The target was a phosphopantetheine binding protein from Bacteroidota. Its site was a largely helical surface, with exposed hydrophobic side chains bordered by acidic ones.

Target sequence: MEINIKQKISDILQDLTQSEYQDIFEGCENDQERLQLLTSESMLALVFISSLEDEFSIEFEDDELDVNFFSSTELVENIIKKHLALV

Starting sequence of the 81-residue minibinder: NKFDRKWILKRSIKYLPKDLKKIGGIEEVEELEEYLDEDESEEELLEIAEKLHDLAEKFEGAMSFRMNIVKDVVAEMIAEQ

Co-folded model of the target and the binder:
């Protein structure tokens, strides 16, 4: 079974850009920029985290969820890989 | 449309940290978990949001990053009235 964690992260971020919060994402050129904006709206942060947990059937630990969680799509991917035992 | 209030509240309750339950929020958390079912009215959902907000304020000095998100989310729901 192939798991494309990067693509799933990208799909979730793209869905958020087509929400009622779309104005926040105006001018973003990549997923890194979109991810970093999520900390400006707690509703977006909650939906992003919850969508990842549903997609991968995982539960993030409290010490994994801090401001650095939103700093890098690679960090998000690595944390998910840890929960799925893919590291 | 993808920000369903019931879904958001279920996630907010799920995200309450274990340490909050140990510090003295256990009864309030258990009551909130029992209120959520399939048929909550908009008024009941708002009441749950208000209870979550009060809980977050009660434990402000012990709040995790996740708990801060929950506080902000439920404050926004209450303000939308």
């Amino acid at each position: 079974m192939e798991i494309n964690i990067k693509q799933k992260i990208s799909d979730i971020l793209q869905d958020l850009t087509q929400s009622e919060y779309q104005d926040i994402f105006e001018g973003c050129e990549n997923d890194q920029e979109r991810l970093q904006l999520l900390t400006s709206e707690s509703m977006l942060a909650l939906v992003f985290i919850s969508s990842l947990e549903d997609e991968f059937s995982i539960e993030f630990e409290d010490d994994e969820l801090d401001v650095n969680f939103f700093s890098s799509t690679e960090l998000v991917e690595n944390i998910i890989k840890k929960h799925l035992a893919l590291v | 449309n993808k920000f369903d209030r019931k879904w958001i509240l279920k996630r907010s309750i799920k995200y309450l940290p274990k340490d909050l339950k140990k510090i003295g929020g256990i009864e309030e958390v258990e009551e909130l978990e029992e209120y959520l079912d399939e048929d909550e009215s908009e008024e009941e959902l708002l009441e749950i949001a208000e209870k979550l907000h009060d809980l977050a304020e009660k434990f402000e000095g012990a709040m995790s990053f996740r708990m801060n998100i929950v506080k902000d989310v439920v404050a926004e729901m209450i303000a939308e009235q």

The target's M43, L46 and V47 formed a nonpolar patch, L65, V67 and F70 formed another, and E53, D54, E59 and D62 supplied negative charge. The binder faced them with its N-terminal loop and helices 1 and 4. Each mutant was compared with the parent sequence, meaning the best design up to that point. All structures and outcomes were computed predictions, and none was confirmed by experiment.

The first mutant combined K2→V, R11→L and S12→L. In helix 1, R11 lay against the target's S50 and paired with its D54, while S12 grazed its L46; K2, in the loop, had no regular partner. The mutant was predicted to bind more weakly. V2 reached target V47 and L11 still met target S50, but the D54 salt bridge disappeared, as did one from binder K14 to target E59. No single edit could be blamed.

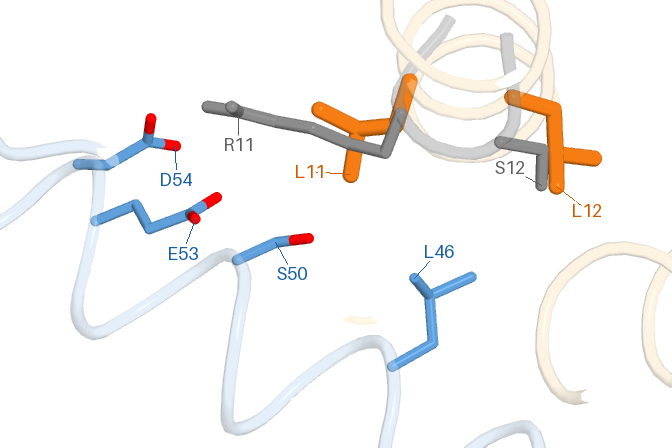
R11→L and S12→L are shown with old side chains in gray, new ones in orange, and target L46, S50, E53 and D54 in blue. In every panel, a dashed line is a polar contact in that particular model; only those that persist from model to model count as bonds in the text.

E76→D shortened a helix 4 side chain that sat near a like charge, the target's E41. Predicted binding was essentially unchanged, and the parent sequence stayed. D76 avoided that close approach but found no partner of its own.

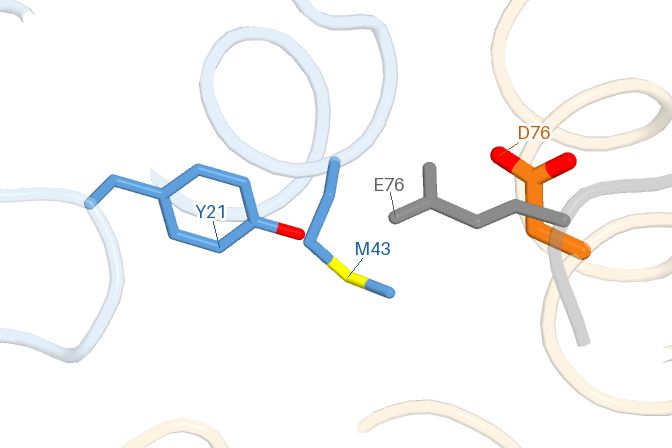
E76→D is shown with target Y21 and M43.

D72→N removed the charge from a helix 4 residue that touched and hydrogen-bonded to target S42. This mutant was predicted to bind about as tightly as the parent sequence and was not kept. Asparagine preserved the hydrogen bond, suggesting that a neutral polar group sufficed here.

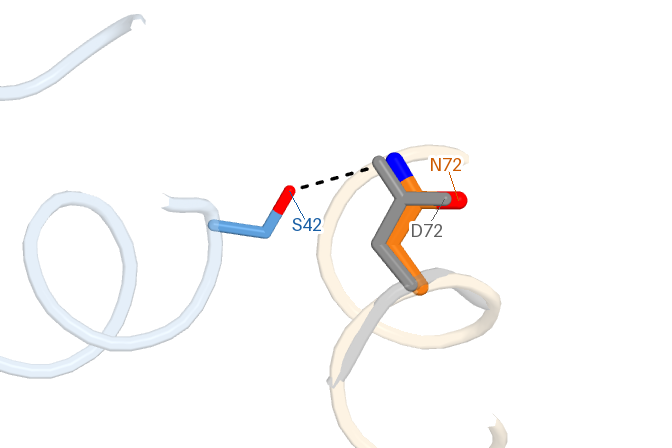
D72→N is shown beside target S42.

E76→W put a large aromatic ring in place of the acid near target E41. Predicted affinity held level, so the edit was dropped. Although W76 rested on target M43, neither this contact nor the removal of the charge appeared to matter much.

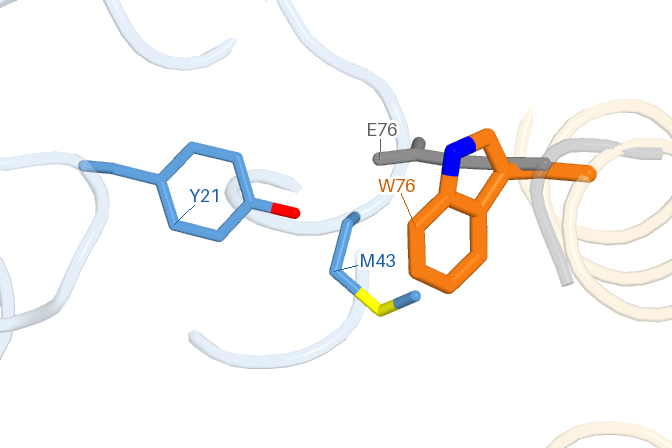
E76→W appears with target Y21 and M43.

The next mutant carried F65→H, I69→Q and E76→L, all in helix 4. F65 had nestled against the target's L65, D66, V67 and F70, I69 had covered its S42 and L46, and E76 had neighbored its E41. Binding was predicted to be far weaker, and the binder could no longer be placed reliably. Making two hydrophobic contact residues more polar was a plausible cause, though the edits were not separated.

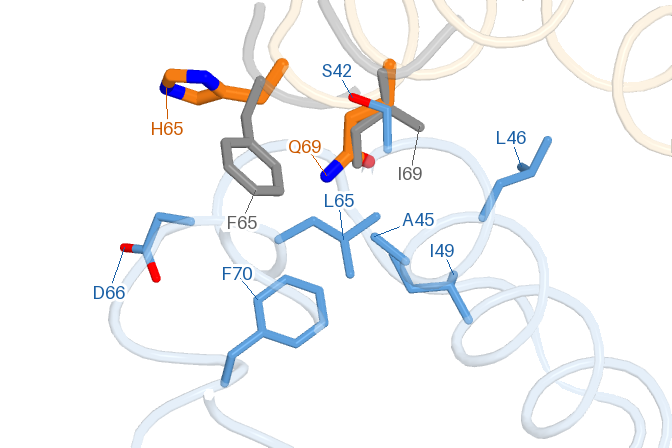
F65→H and I69→Q are shown among target residues including S42, L46, L65 and F70.

I8→F, I69→M and V73→Y altered three residues around target L46. I8 also touched the target's M43, I69 its S42, and V73 both. This mutant was predicted to bind much more weakly, with no dependable binding geometry. The replacements were still largely nonpolar, so shape may have been the problem, with aromatic rings crowding space suited to smaller branched side chains.

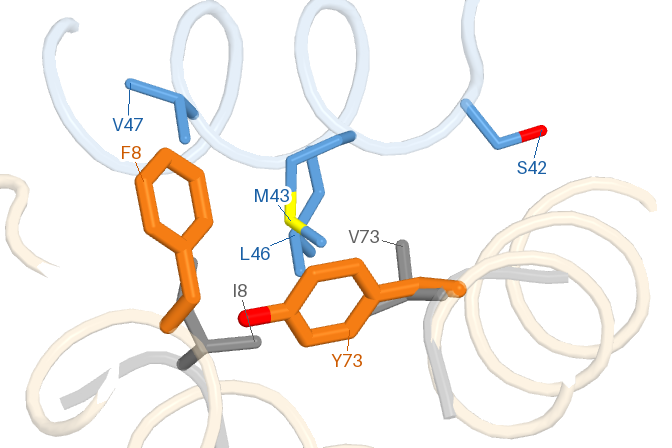
I8→F and V73→Y are overlaid on the earlier design's pose, with target S42, M43, L46 and V47.

K18→R exchanged one positive residue for another at a helix 1 position with no lasting target contact. The mutant was predicted to bind more tightly and became the parent sequence. R18 formed a salt bridge with target E59, probably helped by arginine's reach and broad guanidinium group. Elsewhere, binder W7 gained a hydrogen bond to target D54, and binder K22 and S64 engaged target D62.

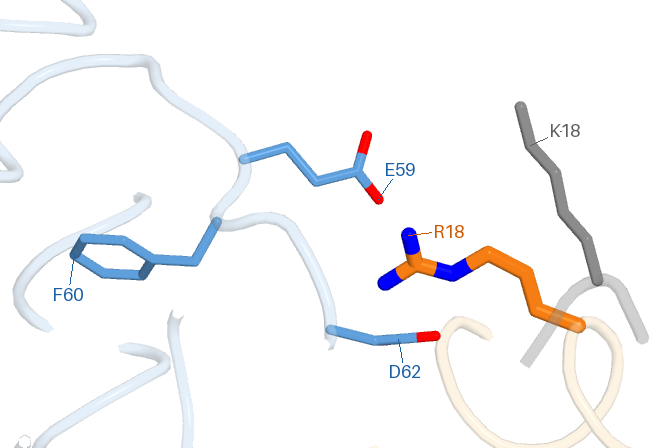
K18→R is shown with target E59, F60 and D62.

Y15→E, R18→Y and I69→S came together. Y15 had touched the target's L46 and hydrogen-bonded to its E53, R18 had paired with its E59, and I69 had lain across its S42, A45 and L46. Much weaker binding was predicted, and the complex was too uncertain to assign contacts. Lost nonpolar packing and a more negative helix facing an acidic surface could both have contributed.

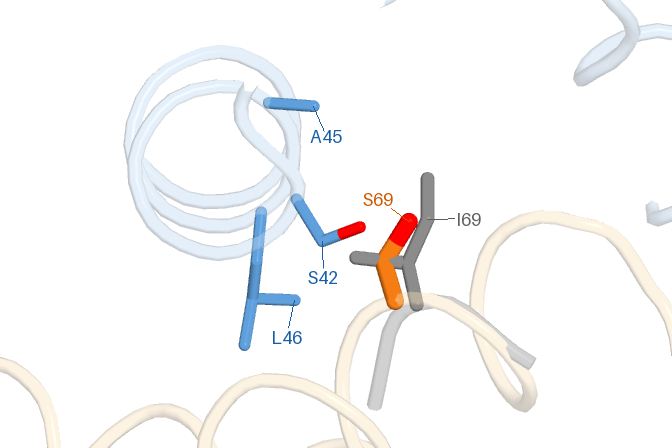
I69→S is shown against target S42, A45 and L46.

W7→F reduced a helix 1 ring that lay on the target's V47 and S50 and hydrogen-bonded to its D54. The mutant was predicted to bind more weakly. F7 made no persistent contact, presumably because phenylalanine lacked both the span of the indole ring and its NH donor.

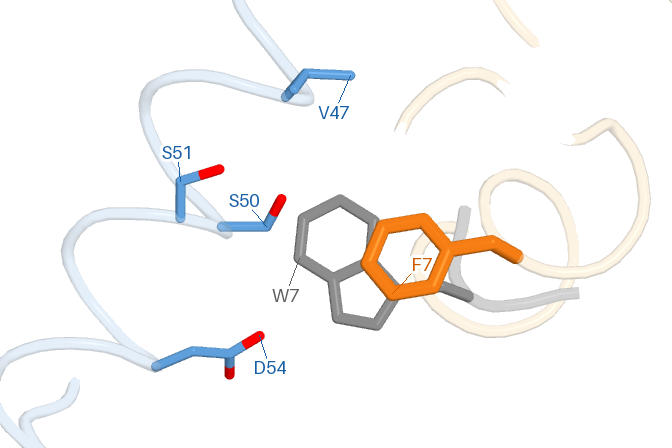
W7→F appears with target V47, S50, S51 and D54.

Another mutant joined P17→I and D19→A in helix 1 with E34→K in helix 2. D19 had sat near the like charge of target D62, while the other two had no consistent partners. Tighter binding was predicted, and all three edits entered the parent sequence. None of the new residues made a stable target contact. Relief of repulsion may have helped, as may removing a helical proline, but their shares were unknown.

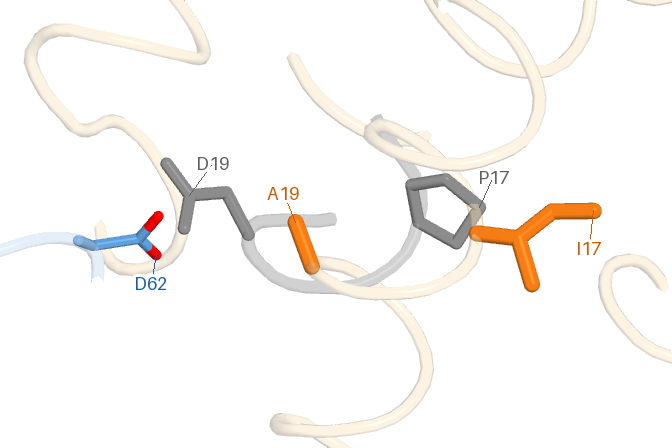
D19→A and P17→I are shown with target D62.

F3→A, Y15→K and K51→E followed. The loop residue F3 had fitted among the target's L16, S19, Y21, M43, L44 and V47. Y15 had touched target L46 and hydrogen-bonded to target S50 and E53, whereas K51, in helix 3, had no partner there. The mutant was predicted to bind far more weakly. A3 and E51 did not engage the target, and K15 only brushed its E53, making the loss of the two aromatic rings the likely explanation.

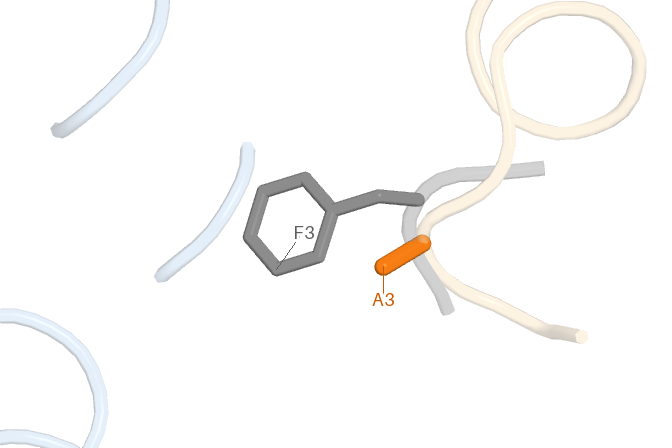
F3→A is shown with the old binder laid onto the new pose and no target residue near enough to draw.

F3→E, R11→Q and Y15→K changed the same two aromatic contacts, along with an arginine that now touched target S50 and bridged to target E53 and D54. Predicted affinity fell sharply. Q11 and K15 both hydrogen-bonded to the target's S50, and K15 also met its L46 and paired with its E53, but E3 held no contact. These polar interactions apparently could not replace what was lost, including the packing of F3.

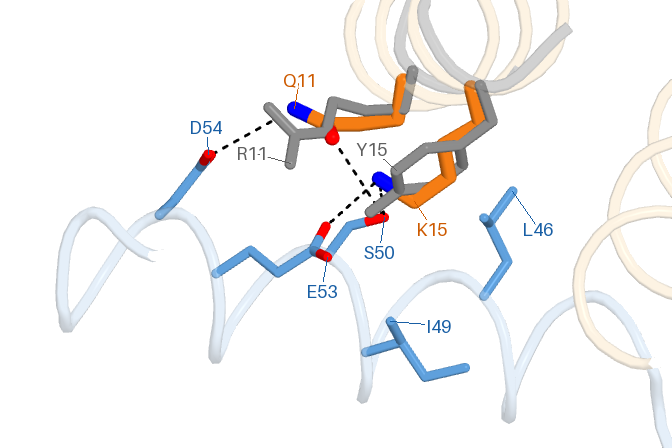
Y15→K and R11→Q appear with target L46, I49, S50, E53 and D54.

In helix 4, R66→H was combined with D72→P and E76→Q. R66 had paired with the target's E53 and D62, hydrogen-bonded to its F60 backbone and leaned on its L65. D72 had bonded to target S42, and E76 lay near target E41. The result was predicted to bind much more weakly. All three new residues made only glancing contacts. Histidine probably could not sustain arginine's network, and proline may also have distorted the helix.

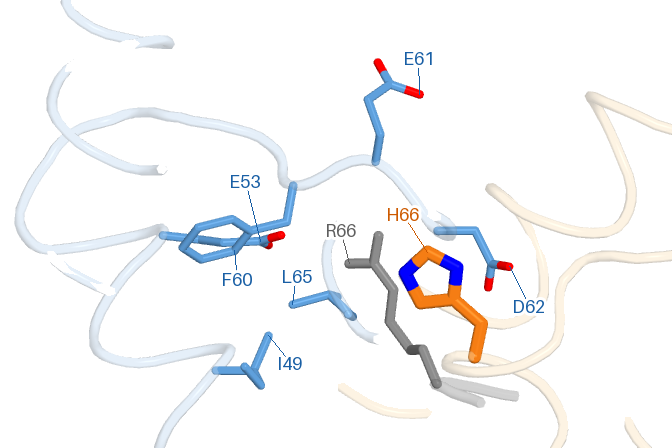
R66→H is shown among target residues including E53, F60, D62 and L65.

K71→L replaced a helix 4 lysine that had no settled contact with the target. This mutant was predicted to bind more tightly, and the edit was carried forward. L71 also stayed off the target, although the binder's distant N1 gained a backbone hydrogen bond with target E20. Local contacts did not explain the gain.

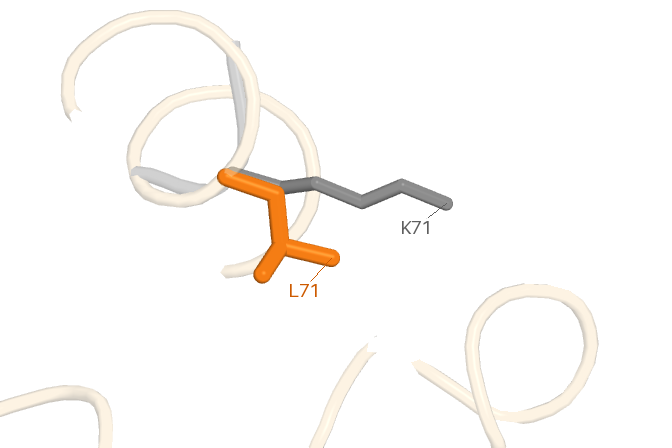
K71→L is shown with no target residue close enough to draw.

The next edits were K2→P, R18→A and V73→I. K2 had touched the target's E20, R18 had paired with its E59, and V73 had met its S42, M43 and L46. Weaker binding was predicted. I73 retained valine's partners, but A18 lost the salt bridge, P2 merely skimmed target V47, and the bond from binder N1 to target E20 vanished. The result fitted the earlier benefit of R18 without isolating it.

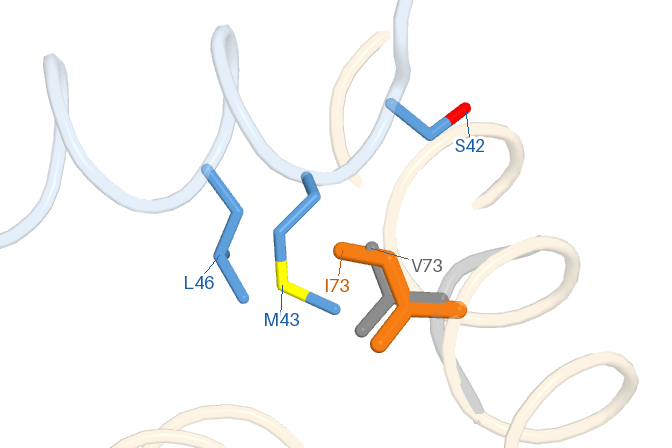
V73→I is shown against target S42, M43 and L46.

W7→F was then tried in the updated parent sequence, where the indole touched the target's V47, S50 and S51 and bonded to its D54. The mutant was again predicted to bind more weakly. F7 scarcely reached target S50 and D54, and new contacts from binder K2 to target D15 and V47 evidently did not compensate.

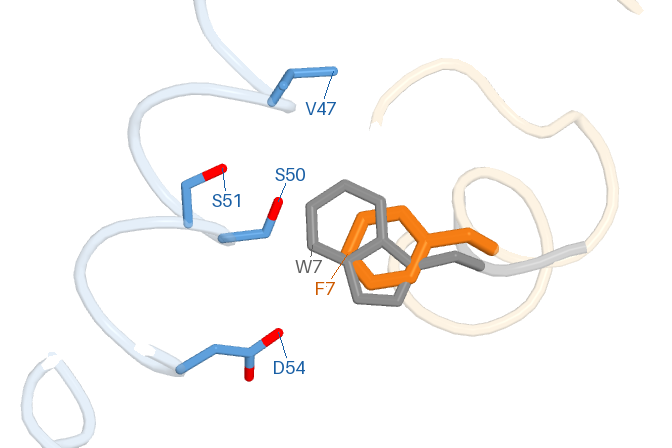
W7→F is shown beside target V47, S50, S51 and D54.

E80→Q neutralized a residue near the end of helix 4 that had no regular target partner. Predicted binding stayed about the same, and the edit was not retained. Q80 likewise remained outside the interface.

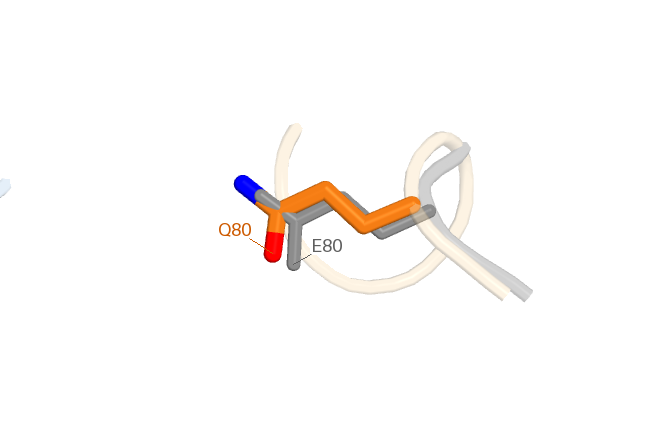
E80→Q appears with no target residue near enough to draw.

R11→N shortened the helix 1 residue that lay on target S50 and paired with target E53 and D54. The mutant was predicted to bind about equally well, leaving the parent sequence in place. N11 kept the S50 contact but lost both salt bridges. Binder K14 switched from target E59 to E53, which may have offset the loss.

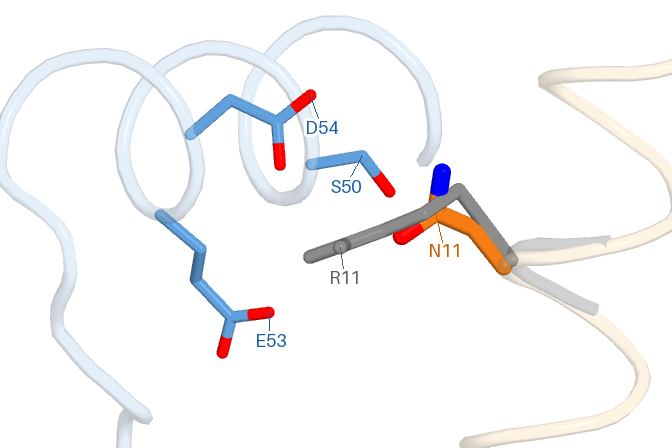
R11→N is shown with target S50, E53 and D54.

The best design overall carried P17→I, K18→R, D19→A, E34→K and K71→L. It was predicted to bind far more tightly than the starting design, with a confidently modelled interface.

Final sequence: NKFDRKWILKRSIKYLIRALKKIGGIEEVEELEKYLDEDESEEELLEIAEKLHDLAEKFEGAMSFRMNIVLDVVAEMIAEQ

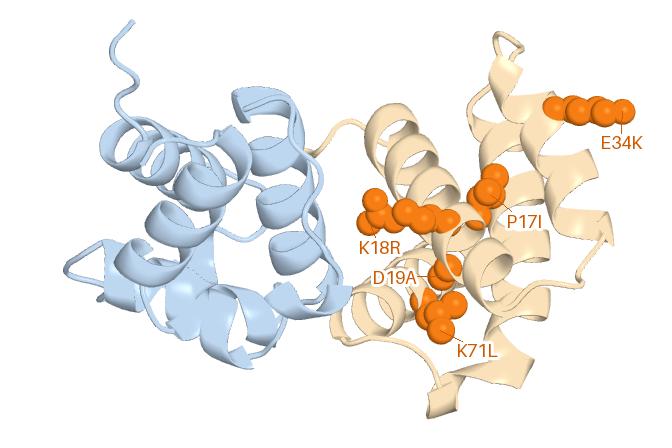
The whole final complex is shown with the target in pale blue, the binder in pale orange, and side chains that differ from the start as orange spheres.

For this target, the predictions favored a binder with closely fitted nonpolar contacts flanked by positive charge. The clearest evidence, from single edits, supported tryptophan at binder position 7, spanning target V47 to D54, and arginine at 18, facing target E59. Combined edits pointed less directly to aromatic residues at binder positions 3, 15 and 65, compact aliphatic ones at 8, 69 and 73 around target M43 and L46, and arginine at 66 between target E53 and D62. Leucine at 71 was favored without a direct contact, as was the group of edits that removed the binder's P17 and D19.

Binder positions 11 and 72 tolerated asparagine, and single edits at 76 and 80 made little difference, so not every salt bridge or added contact counted. The predictions disfavored shrinking the ring at position 7, as well as combinations that made the hydrophobic contacts small or polar, put aromatic bulk at 8 and 73, removed R18 or R66, or placed proline within helix 4.